# Side-chain swaps in a minibinder against Mb2235

The target is the guanylate cyclase domain of the uncharacterized Mycobacterium bovis protein Mb2235: GIGFADLSSFTALTQALTPAQLQDLLTEFDAAVTDVVHADGGRLVKFIGDAVMWVSSSPERLVRAAVDLVDHPGARAAELQVRAGLAYGTVLALNGDYFGNPVNLAARLV

The starting minibinder has 66 residues: MSEAIRLFIEEILKAFAESPRLAALVRAEDSPDGKTRRLLARLVYVDEDNNELSYEDIPYEYVIPQ

The target's site includes a helical face from P59 to D71, nearby R76, a strand through A84 and L86, and a helix bearing L105 and L109. All structures and binding changes here are computed predictions, not observations.

Each trial alters the best design so far, called the template. Swapped residues are the binder's, and the partners they touch are the target's.

## A to Y at position 23, V to Y at position 46

A23 touches L105 and L109, and V46 touches L105. What do two tyrosines do here?

The pair is predicted to weaken binding. Y23 gains hydrogen bonds to the target's backbone, but Y46 leaves L105 and binder N50 loses its hydrogen bonds. The rings may be too bulky.

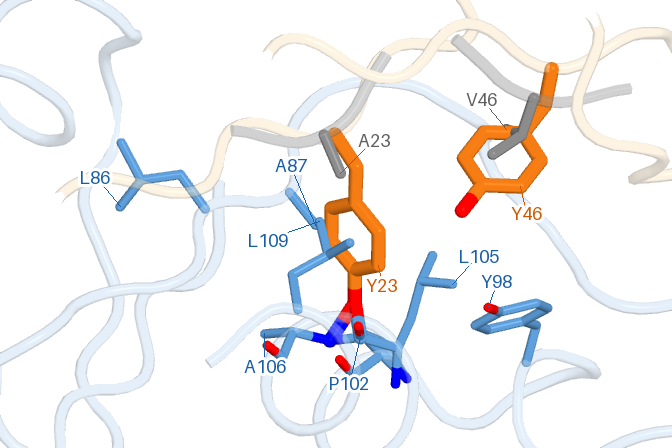
Tyrosines at 23 and 46 near target L105 and L109, with old side chains gray, new ones orange and target residues blue. Here and below, any dashes link polar atoms that lie close in one sampled model; the text follows the consensus of the predictions, so the two can differ.

## L to I at position 13, A to Y at position 17

On the binder's helix, L13 meets P59, E60 and V63, while A17 has no lasting partner. How does this pair fare?

By the model, the design is slightly more likely to bind, and it becomes the template. I13 keeps the same partners, while Y17 rests against P59 and E60 and hydrogen-bonds to E60. That added reach plausibly helps.

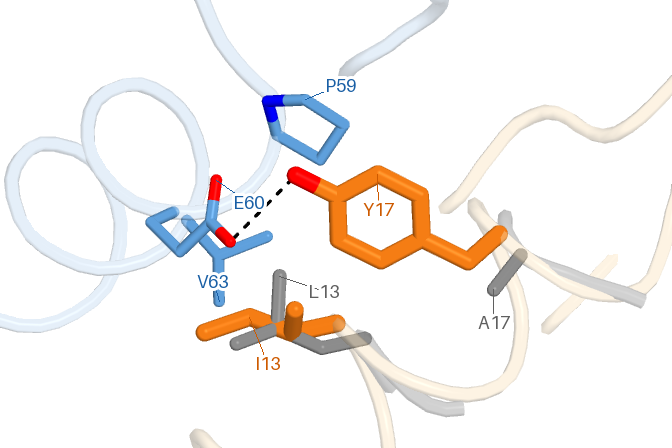
Isoleucine at 13 and tyrosine at 17, with target P59, E60 and V63.

## V to L at position 26, D to P at position 30

On the binder's first strand, V26 touches V70 and pairs backbones with A84, while D30 forms a salt bridge with R76. What follows from replacing both?

Predicted binding is about the same. L26 keeps the pairing and moves to A66 and V67, while P30 loses the bridge. The effects may be small or may cancel.

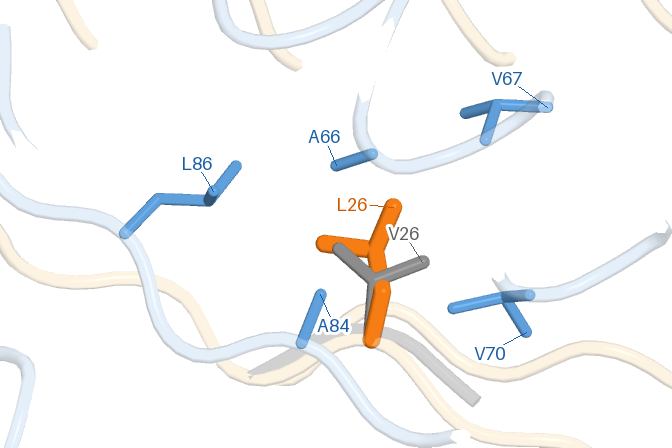
Leucine at 26, with target A66, V67, V70 and A84.

## D to W at position 30, N to Y at position 50

D30 pairs with R76, and loop residue N50 hydrogen-bonds to N101 and R108. Do aromatic rings suit these spots?

The model sees little change in binding. W30 lies against R76, and Y50 meets N101, P102 and L105 while keeping its backbone bond to R108. New packing may offset the lost polar contacts.

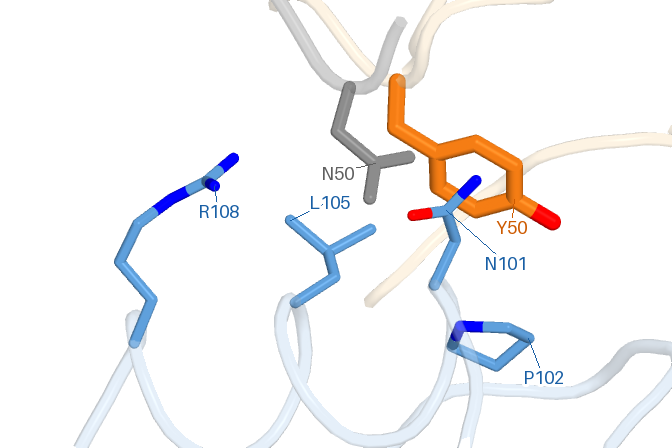
Tyrosine at 50, with target N101, P102, L105 and R108.

## Y to L at position 17, Y to N at position 62

Y17 contacts P59 and E60, and Y62 on the binder's third strand hydrogen-bonds to D71. What happens without these tyrosines?

Binding is predicted to weaken. L17 only grazes P59, and N62 has no stable partner. Both replacements are probably too short to do the same work.

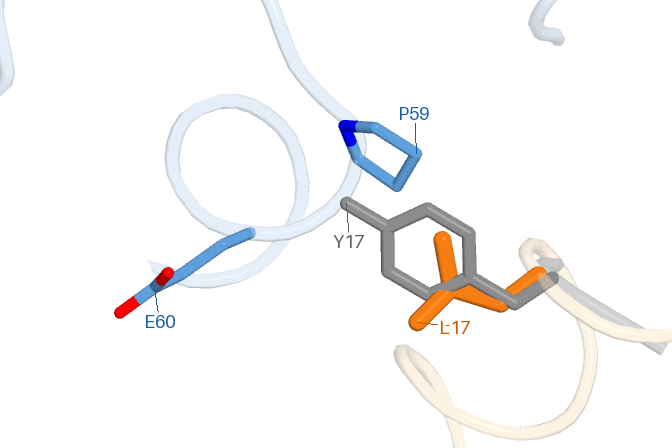
Leucine at 17, with target P59 and E60.

## F to H at position 8, D to T at position 30

Helix residue F8 leans on V67, and D30 pairs with R76. How do histidine and threonine compare?

This design is less likely to bind, by the model. Neither new residue holds a contact. Other variants lose these same contacts without penalty, so the contacts alone do not explain the result.

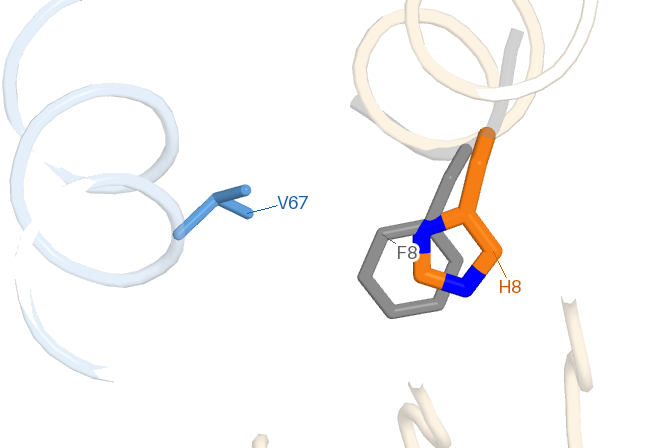
Histidine at 8, with target V67.

## L to K at position 25, V to I at position 44

From neighboring strands, L25 rests on L109 and V44 skims it. Do these swaps shift the balance?

Predicted binding holds roughly steady. Both new residues meet L109, and lysine's long carbon stem probably stands in for leucine. Binder Y17 loses its hydrogen bond to E60 at no evident net cost.

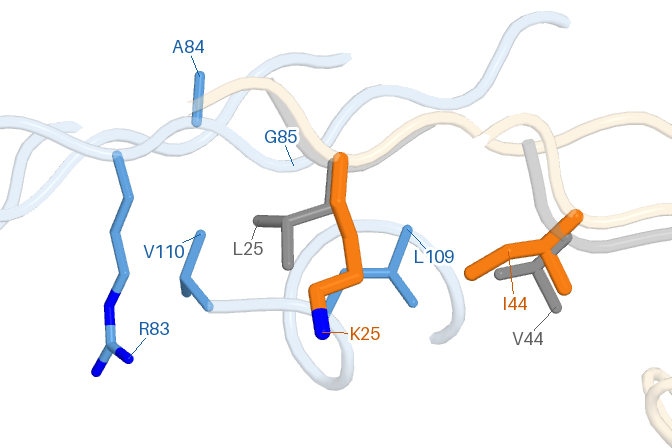
Lysine at 25 and isoleucine at 44, with target L109 and V110.

## Y to W at position 17, V to W at position 46

Y17 contacts P59 and E60, and V46 touches L105. What do two tryptophans bring?

They are predicted to weaken binding greatly. W17 keeps E60 but loses P59, W46 moves to L94 and F99, and binder F16 loses V63 and L86. The extra bulk may unseat the helix's hydrophobic contacts.

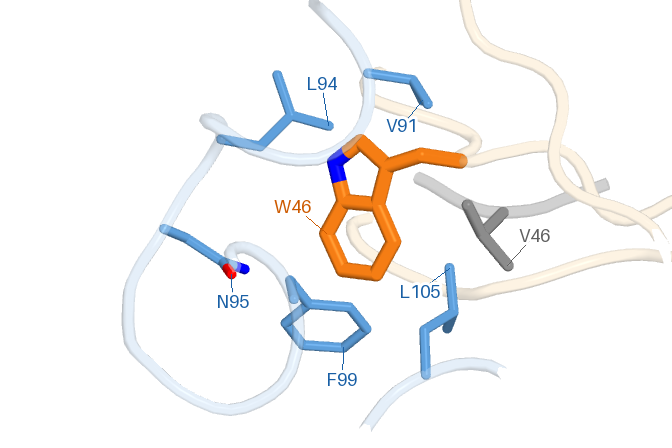
Tryptophan at 46, with target L94, F99 and L105.

## L to F at position 25, A to H at position 28

L25 touches L109, while A28 brushes V70 and R76. How does the first strand take two larger residues?

The model makes this design less likely to bind. F25 adds G85, A106 and V110, and H28 engages V70 and Q81. However, binder A23 loses L109 and binder N50 loses its bond to R108, so the additions may displace more useful contacts.

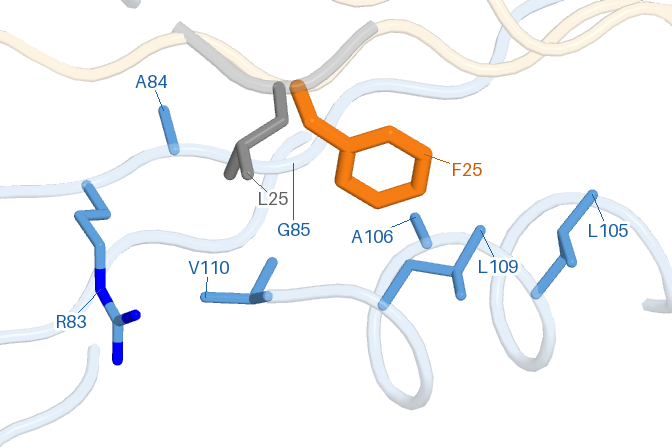
Phenylalanine at 25, with target G85, A106, L109 and V110.

## Y to I at position 17, R to Q at position 37

Y17 contacts P59 and E60. R37, on the second strand, forms a salt bridge with D71 but sits near positively charged R76. What comes of removing both ring and charge?

Weaker binding is predicted. I17 loses its hold, and Q37 scarcely reaches D71 or R76. Any relief from repulsion seems outweighed by the lost contacts.

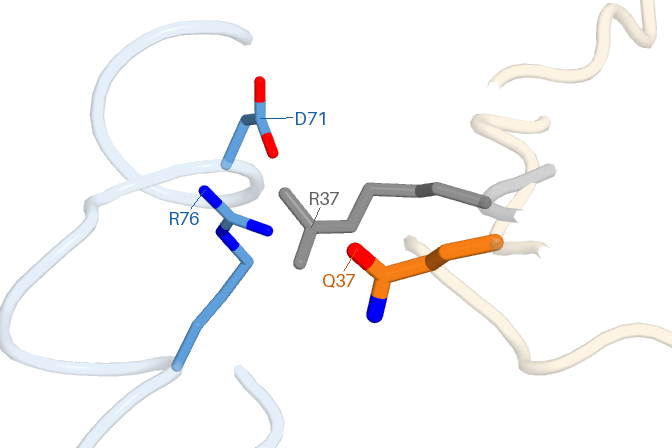
Glutamine at 37, with target D71 and R76.

## A to I at position 24, V to I at position 46

A24 touches L86 and pairs with its backbone, while V46 meets L105. Do isoleucines make a difference?

The design is about as likely to bind, by the model. I24 keeps both links to L86, and I46 only grazes R108. Backbone pairing needs no particular side chain, which may explain the tolerance at 24.

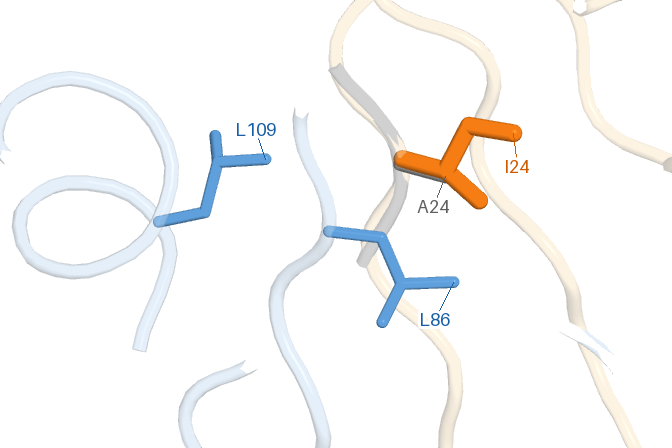
Isoleucine at 24, with target L86 and L109.

## A to L at position 23, A to I at position 24

A23 faces L105 and L109, and A24 pairs with L86. What if both grow?

The swaps are predicted to weaken binding. L23 adds A87 and I24 keeps L86, but binder F16 loses both. Since I24 is tolerated in the previous trial, crowding at 23 is the likelier cause.

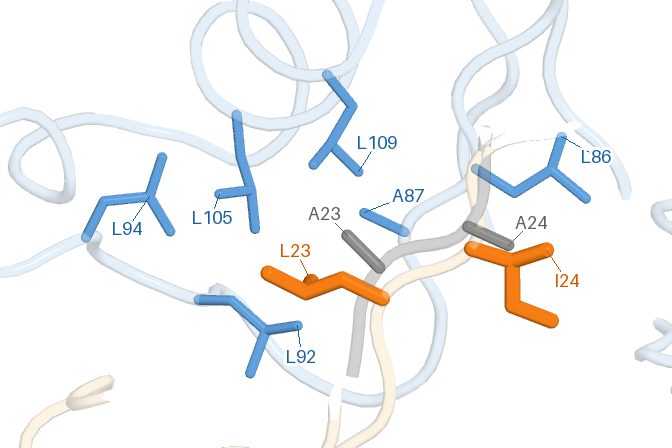
Leucine at 23 and isoleucine at 24, with target L86, A87, L105 and L109.

## I to E at position 5, L to H at position 25

Helix residue I5 lightly contacts V67 and D71, and L25 rests on L109. How do polar replacements fare?

Predicted binding hardly moves. E5 sits near the like charge of D71, and H25 only skims R83, A84 and L109. Neither position appears decisive.

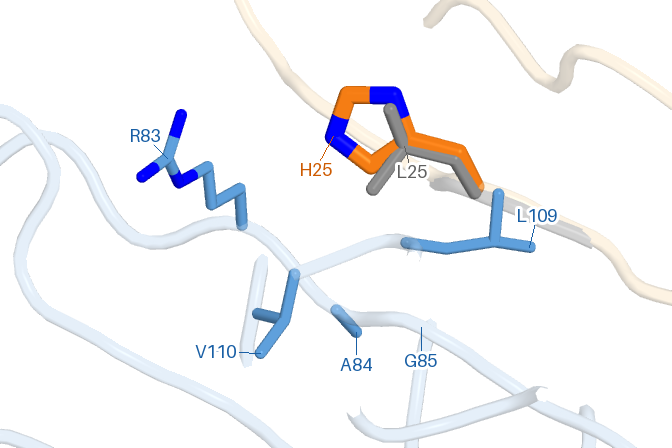
Histidine at 25, with target R83, A84 and L109.

## L to Y at position 25, D to T at position 30

L25 touches L109, and D30 pairs with R76. What do tyrosine and threonine change?

They leave predicted binding much as it is. Y25 retains L109, while T30 gives up the salt bridge and brushes E79. This tolerance of T30 suggests that H8 is the greater liability in their earlier pairing.

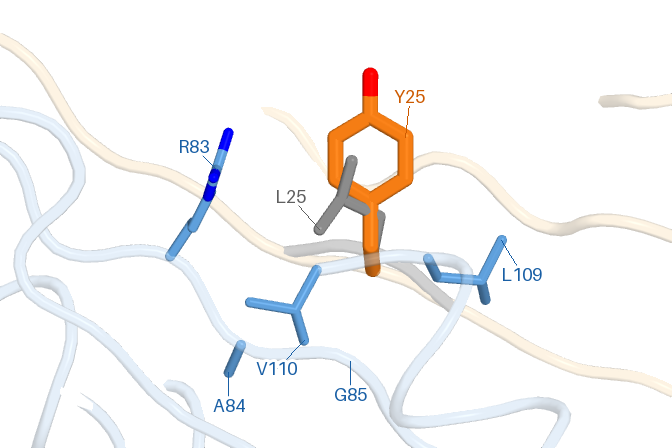
Tyrosine at 25, with target G85, L109 and V110.

## Y to R at position 17, V to Y at position 26

Y17 contacts P59 and E60, while V26 touches V70 and pairs with A84. How does the interface respond?

The design is far less likely to bind, by the model. R17 finds no lasting partner, Y26 turns to R83 and loses the backbone bond, and the binder shifts position. The ring may not fit between the target's helix and strand.

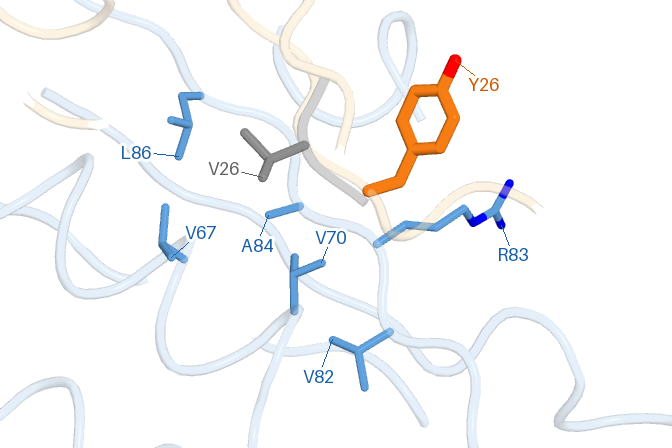
Tyrosine at 26, with target V70, R83 and A84.

## L to R at position 7, V to L at position 26

Helix residue L7 has no regular target partner, and V26 meets V70 and A84. What does this combination do?

It is predicted to strengthen binding and becomes the template. R7 stays uninvolved, L26 reaches A66 and V67 while still pairing with A84, and binder L39 and Y62 settle against D71. Leucine may fit this hydrophobic patch better, but it gives no net gain alongside P30, so R7 may also contribute.

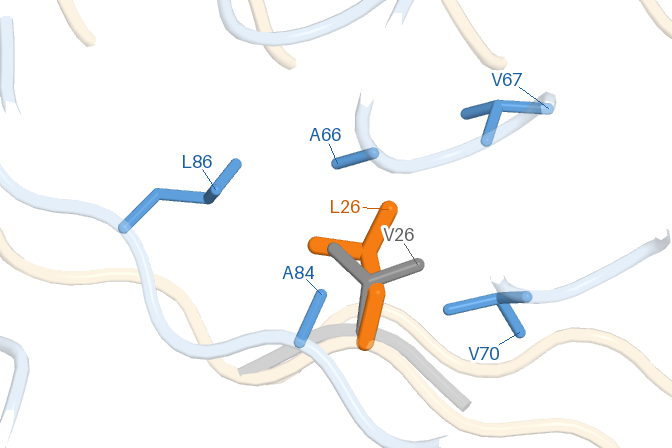
Leucine at 26, with target A66, V67, V70 and A84.

## A to G at position 23, R to S at position 27

A23 touches L105 and L109, while R27 grazes V70, V82 and R83. What happens when both shrink?

By the model, the design is more likely to bind, and both swaps are kept. G23 and S27 make only faint contacts, but binder V44 now meets L109 and binder E48 gains a backbone hydrogen bond to N101. Less bulk may let the sheet sit closer, though neither swap is tested alone.

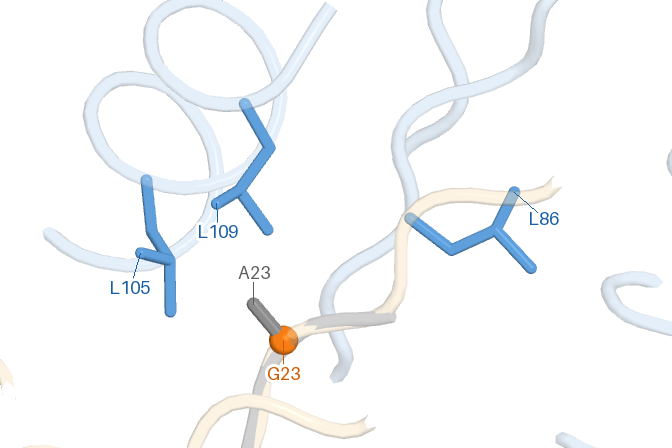
Glycine at 23, with target L86, L105 and L109.

## What this target wants

The best design carries R7, I13, Y17, G23, L26 and S27. By the model, it is far more likely to bind than the start, with moderate confidence in its interface.

Its sequence is: MSEAIRRFIEEIIKAFYESPRLGALLSAEDSPDGKTRRLLARLVYVDEDNNELSYEDIPYEYVIPQ

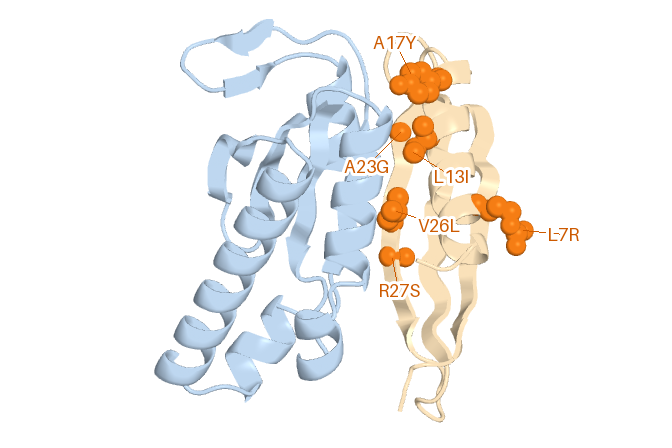
The final complex, with the target pale blue, the binder pale orange and side chains that differ from the start as orange spheres.

The predictions favor a hydrophobic helix face, with binder I9, I12, I13 and F16 covering target P59, V63, V67 and L86. They favor tyrosine at 17, beside P59 and E60: every pair of swaps that replaces it weakens predicted binding. Binder positions 24 and 26 pair backbones with target L86 and A84, with a medium aliphatic side chain preferred at 26. Binder R37 and Y62 give target D71 a positive charge and a hydrogen-bond donor.

Near target L105 and L109, the predictions favor a tiny residue at binder position 23 and a modest aliphatic one at 46, while 25 and 30 accept several kinds. They disfavor bulk at 23, aromatic rings at 26 or 46, and possibly histidine at 8 or 28. Because all swaps come in pairs, these preferences remain inferences.